Tuning an antibody against a DksA/TraR zinc finger protein

The target was a DksA/TraR C4-type zinc finger domain-containing protein from Cryobacterium, possibly just one domain of it. The site was mostly helical, mixing charged side chains with hydrophobic ones.

Target sequence: MPSNPLTPDELHAFDLLLTEHRTEITDKIQGLADTFAGVQGARSDGSTDGAHDAEASSLRTEWSRMSKFQGEFATELDAIDRALARVADGSYGFCSRGGERIGQERLEYRPASELCIDCARQLESSRRR

Starting antibody Fv: VH: QVQLQQSGAELARPGASVKLSCKASGYPFTIYSMSWVKQRTGQGLEWIGENNLISGKIYHNEKFRGKATLTADKSSSTAYVQLSSLTSEDSAVYFCARLRKPLYDSYWGQGTLVTVSA VL: DVLMTQTPLSLPVSLGDQASISCRSSQSLLDDDGEYDLEWYLQKPGQSPKLLIYKAFLLDSGVPDRFSGSGSGTDFTLKISRVEAEDLGVYYCFQSLHYPYTFGGGTKLEIK

The predicted pose of the binder on its target:
């Protein structure tokens, strides 16, 4: 069996790092939920006569931007949870496509990575076609 | 709650060395990198290097190789930069900072002024 | 080293103006996962730099929505839709994809 690319201490450090990042993303998602409630309250407070096209446009723009960020954070949270599962089952640090080791620098930079750099480049290239 | 508390101002003579400290609190110190950044009065920011505390690797800006030595004490959650063979060019504010992802939050110390004067 | 070129070096404004700051890198900042490793910082006098924008587009927590980031490849822009007094200071772009990490030269946002 190939040895794990990470030592037990390094695996523990990455487990902690993933857990800290999960908390950060969860907090960002909560912050967006609070902002949506504020934007929704401003819209439903119809006491502002002359809901101007400019005001309505500004609120629609902010809602669209927040919805985009919410999707990106939800995607990252799912990736973190999958990475924590891989720490628990002993497969963390191996590319999920080909089984190659994921470089330690790549994991330090992006600890939720499932793919080695070569497979990530292939996926990114196919999305452009 | 994340805090990076830096040591106080230094007045040093040319040719001396100084060791600046940065005490971290409010987060698990050993799972992040600690960067050091130099800013001369009225000038921009220069990245000196970082100490990766997971791997123990030091990444240097080559401009500062031999000038700045980065170390850390994991038991006290303290990062250090030692500046050697000081000249007037080393007079600056030195920041410690947690810059590098994987987390997108960044935190900066308050800066330590180093003045090199004959 | 990746050279980060900011323009303008000084940007005089009146409060309420729109402001636009450009940052150009000498190499692409697109990483292997399709994200840009570019950040924008604001440094107010006597203070440490404060993160405003990361991944070129995303606002840090607590940053007002009058700030926005855009760009791709090597060309990036920070915009402020209505400048307020608290926005004055020096803006730096920063890349963290290629060692050594590098800052732009700064853009001072100041009152006319």

Numbering runs sequentially along each chain. H: and L: mark the antibody's heavy and light chains, and unprefixed residues are the target's. Nothing was measured in a lab: every structure and every effect was computed.

The first variant, H:Asp105His with L:Asp33Gln, was predicted to diminish binding. H:Asp105, in CDR-H3, had paired with Lys28, and L:Asp33, in CDR-L1, with Arg106 and Arg110. The replacements lost these salt bridges, and L:Asp32 switched from Arg121 to Arg106. The starting antibody remained the working design.

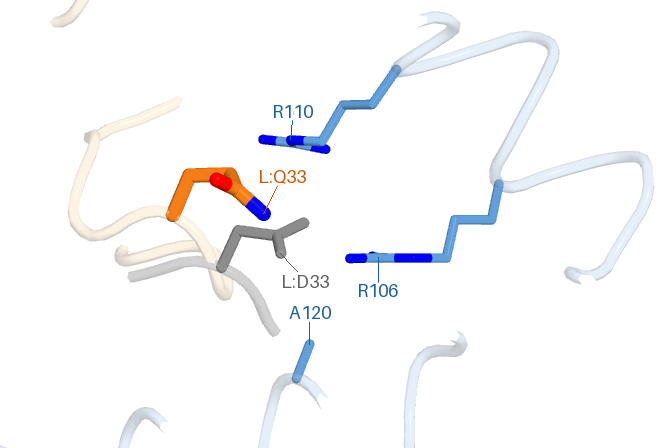
L:Asp33Gln near Arg106 and Arg110, with the old side chain gray, the new one orange and target residues blue. In every panel, a dashed line is a polar contact in that particular model; the text goes by what most predictions agree on, which may be fewer bonds.

With H:Ile31Trp and H:Lys101Leu, predicted affinity was far lower. H:Ile31, in CDR-H1, had rested against Ala13, Leu16 and Leu17, and H:Lys101 against Tyr109. The variant could not be placed reliably, so its contacts offered no explanation.

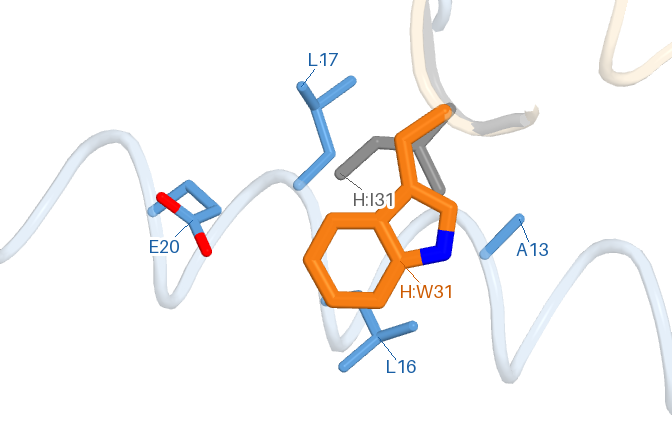
H:Ile31Trp, laid onto the earlier design's pose, near Ala13, Leu16 and Leu17.

L:Asp33Lys with L:Leu58Asp lowered predicted affinity. The lysine put positive charge beside Arg110 and gave up the aspartate's salt bridges. In CDR-L2, L:Asp58 traded hydrophobic contact with Phe69 for a salt bridge to Lys68, but sat near the like-charged Glu72.

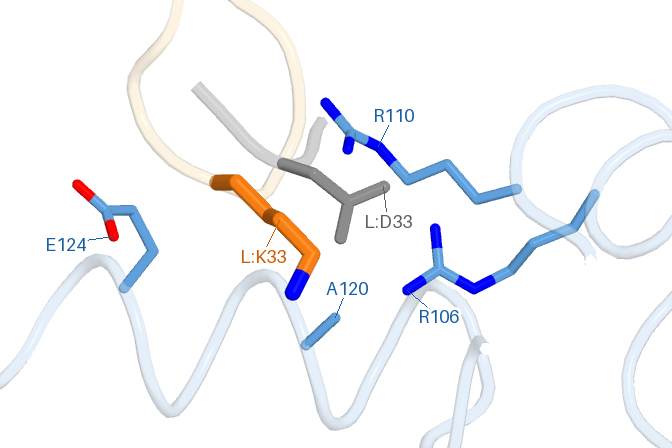
L:Asp33Lys near Arg106 and Arg110.

Pairing H:Ile31Tyr with L:Leu58His was predicted to diminish binding sharply. Both swaps put polar rings where aliphatic side chains had met hydrophobic surface, at Leu16 and Leu17 and at Phe69 respectively. No dependable complex emerged.

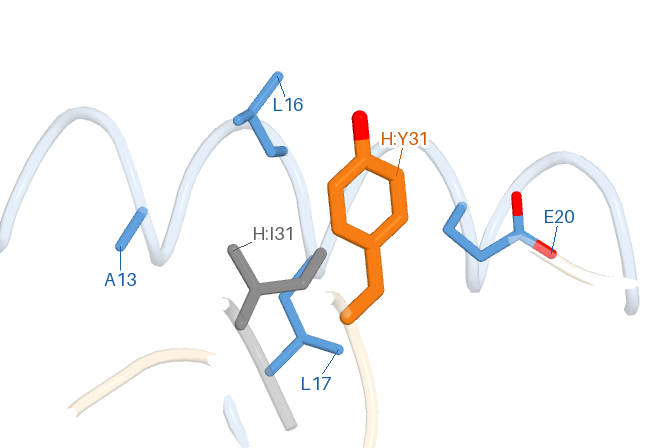
H:Ile31Tyr near Ala13, Leu16 and Leu17.

For H:Ile31Phe with H:Lys101Leu, predicted affinity was also far lower, and the binding mode uncertain. Every aromatic tried in place of H:Ile31 had fared badly, suggesting limited room against that helix, though each came with another swap.

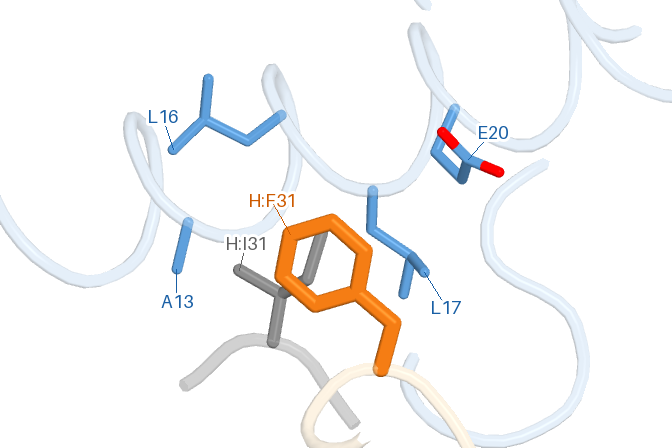
H:Ile31Phe near Ala13, Leu16 and Leu17.

H:Tyr104Asn with L:Gly34Ser was predicted to diminish binding. The tyrosine had lain against His21, while the glycine only grazed Glu124. Losing the ring or the glycine's flexibility might have mattered, but the modelled complex was too uncertain to tell.

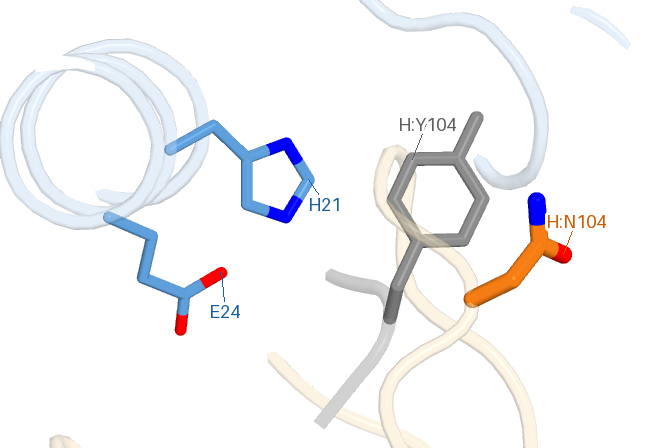
H:Tyr104Asn near His21 and Glu24.

Predicted affinity was much lower with H:Tyr32Phe and L:Asp33Glu. One removed the hydroxyl from a ring touching Leu17, and the other lengthened the acid serving Arg106 and Arg110. With no reliable placement, the size of the drop went unexplained.

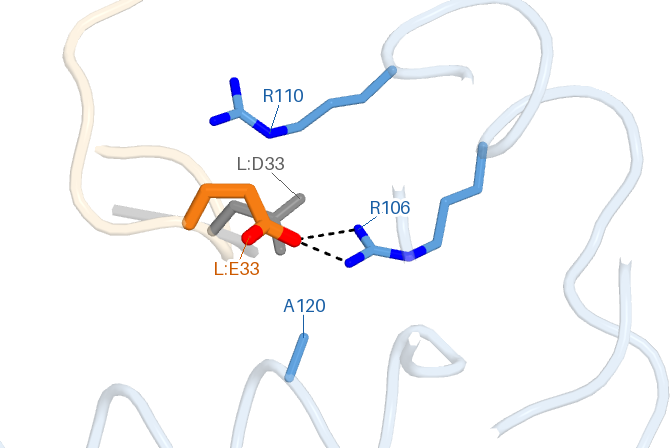
L:Asp33Glu near Arg106 and Arg110.

L:Leu30Ala with L:Asp33Gln left predicted affinity about the same, and was not kept. The leucine had only brushed Arg128. This time the glutamine hydrogen-bonded to Arg110, while L:Asp32 again moved to Arg106. Those adjustments may have covered for the missing charge, hinting that the first variant had suffered more from H:Asp105His.

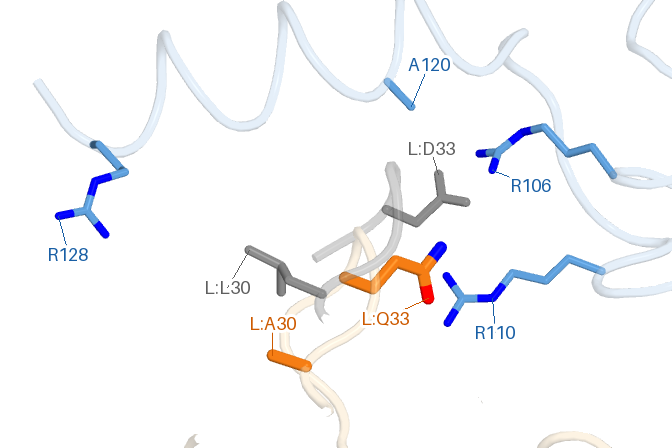
L:Asp33Gln and L:Leu30Ala near Arg106, Arg110 and Arg128.

L:Asp32Arg with L:Asp37Glu was predicted to diminish binding greatly. L:Asp32 had touched Ile117 and formed a salt bridge with Arg121, and L:Asp37 had hydrogen-bonded to Tyr109. Repulsion between arginines was a plausible cause, but there was no trustworthy structure to check.

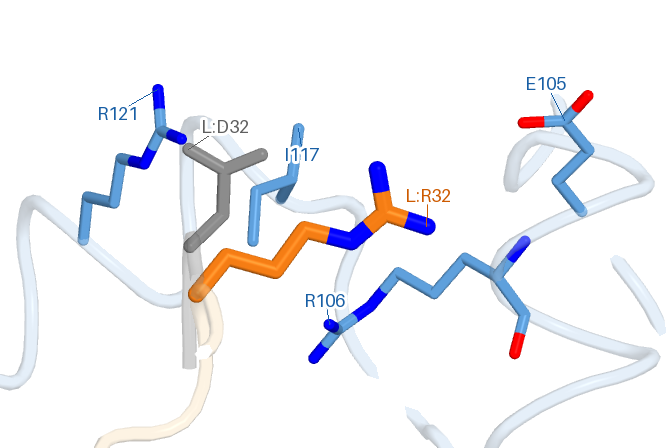
L:Asp32Arg near Arg106, Ile117 and Arg121.

H:Arg100Lys with L:Leu30Phe gave lower predicted affinity. The phenylalanine made fuller contact with Glu124 and Arg128, while the lysine lost the arginine's faint touch on Tyr109. Elsewhere, L:Ser61 lost its hydrogen bond to Lys28.

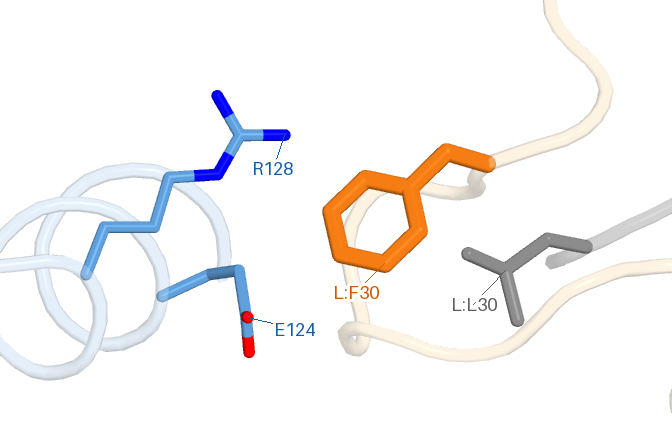
L:Leu30Phe near Glu124 and Arg128.

Predicted affinity was lower, too, for H:Ser55Val with H:Arg100Lys. The valine, in CDR-H2, settled against Gln104 and Glu105, where serine had made little contact. Two variants had now declined despite added packing, casting suspicion on their shared H:Arg100Lys, although the contacts gave no clear reason.

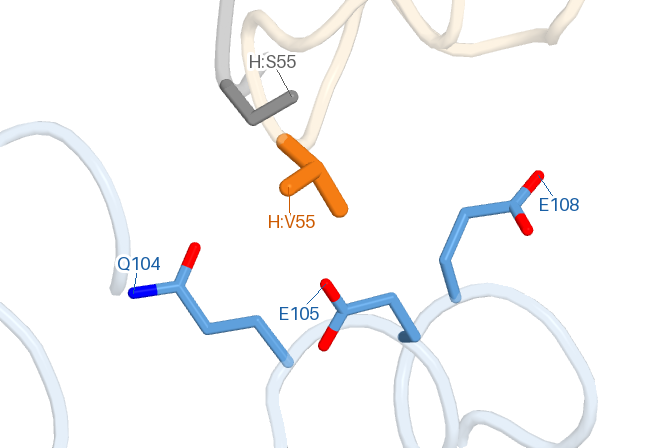
H:Ser55Val near Gln104, Glu105 and Glu108.

H:Pro28Thr with H:Ile31Val was predicted to boost binding. Proline had merely leaned on Glu20, whereas threonine, which has a backbone NH and a hydroxyl, hydrogen-bonded to it through both backbone and side chain. H:Tyr32 also gained a hydrogen bond to Glu20. The smaller valine still reached Ala13, Leu16 and Leu17, consistent with a snug spot. Both swaps entered the working design.

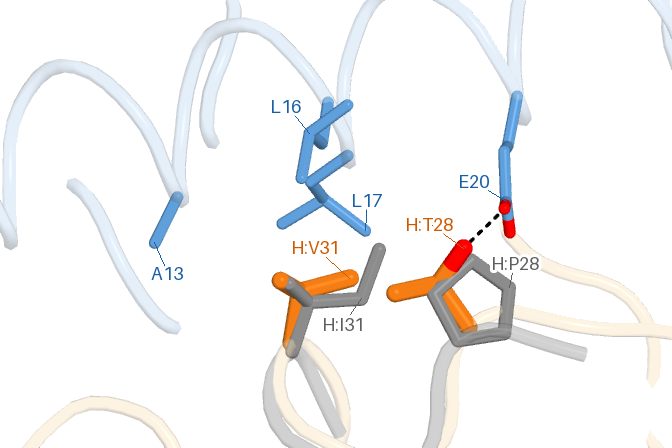
H:Ile31Val and H:Pro28Thr near Ala13, Leu16, Leu17 and Glu20.

With H:Thr28Leu and L:Asp31Gly, predicted affinity was far lower than the new working design's. Leucine touched Leu16 and Glu20 but lost the threonine's hydrogen bonds. Glycine gave up a hydrogen bond to Tyr109 and a salt bridge to Arg110. Either polar loss could have been costly.

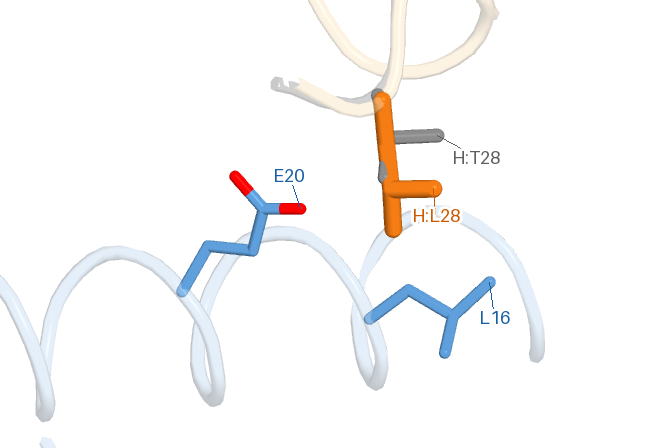
H:Thr28Leu near Leu16 and Glu20.

Predicted affinity was higher with L:Asp37Ile and L:Leu58Met. Isoleucine surrendered the hydrogen bond to Tyr109 and hardly reached that ring, which L:Asp31 now pressed against. The longer, flexible methionine extended the leucine's contact with Phe69 to Glu72 and Phe73. Better hydrophobic coverage may have helped, though neither swap was tried alone. Both joined the working design.

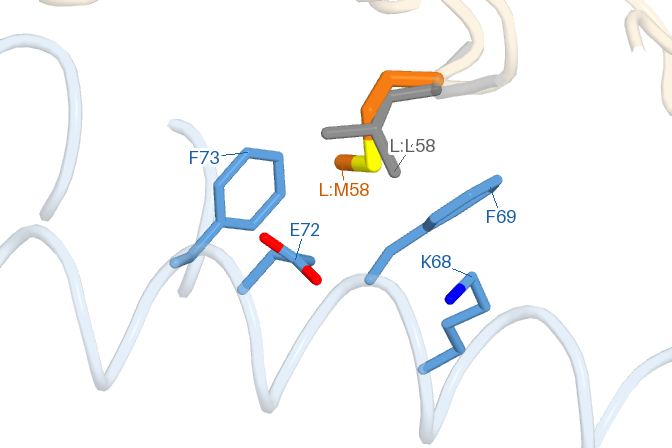
L:Leu58Met near Phe69, Glu72 and Phe73.

L:Asp33Tyr with L:Gly34Pro was predicted to diminish binding. Tyrosine still lay against Arg110 but could not replace the salt bridges, and L:Asp32 again abandoned Arg121 for Arg106. Proline, like the glycine, scarcely met the target, but may have constrained the loop.

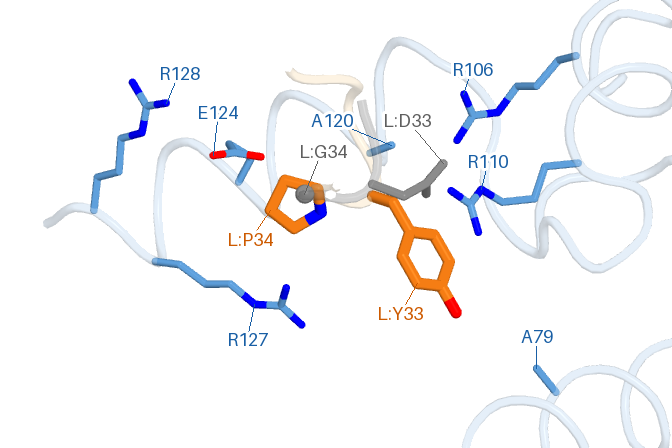
L:Asp33Tyr and L:Gly34Pro near Arg106, Arg110, Glu124 and Arg127.

H:Pro102Trp with L:Ser61Asp made little difference to predicted affinity, and was set aside. Tryptophan kept the proline's contact with Arg110 and exchanged Tyr109 for a hydrogen bond to Glu76. The aspartate turned a faint contact with Lys28 into a salt bridge. However, L:Glu35 lost its salt bridge to Arg110, so gains and losses may have cancelled.

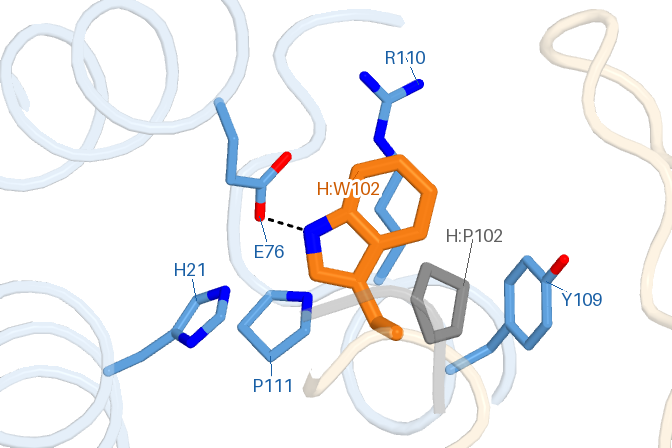
H:Pro102Trp near Glu76, Tyr109 and Arg110.

The best design therefore carried H:Pro28Thr, H:Ile31Val, L:Asp37Ile and L:Leu58Met. Its predicted affinity was far higher than the starting antibody's, and its interface was modelled with confidence.

Final sequence: VH: QVQLQQSGAELARPGASVKLSCKASGYTFTVYSMSWVKQRTGQGLEWIGENNLISGKIYHNEKFRGKATLTADKSSSTAYVQLSSLTSEDSAVYFCARLRKPLYDSYWGQGTLVTVSA VL: DVLMTQTPLSLPVSLGDQASISCRSSQSLLDDDGEYILEWYLQKPGQSPKLLIYKAFMLDSGVPDRFSGSGSGTDFTLKISRVEAEDLGVYYCFQSLHYPYTFGGGTKLEIK

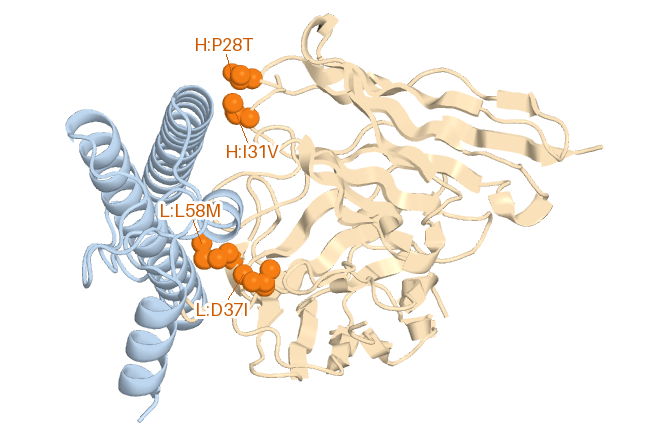
The final complex, with the target pale blue, the antibody pale orange and side chains that differ from the start as orange spheres.

So what did this target want? With the caveat that swaps always came in pairs, the predictions favored hydrogen-bond donors facing Glu20, from H:Thr28 and H:Tyr32, beside a compact aliphatic residue such as H:Val31 on Ala13, Leu16 and Leu17. They favored a flexible hydrophobic side chain such as L:Met58 over Phe69 and Phe73, and did not require an acid where L:Asp37 had been.

They also favored keeping the acidic CDR-L1, with L:Asp31, L:Asp32 and L:Asp33 facing Arg106, Arg110 and Arg121, although glutamine could replace L:Asp33 in one pairing. In CDR-H3, they supported retaining H:Arg100, the ring of H:Tyr104 against His21, and H:Asp105 opposite Lys28. The things to avoid were aromatics in place of H:Val31, positive charge facing the target's arginines, polar replacements over Phe69, and trading established polar contacts for mere packing.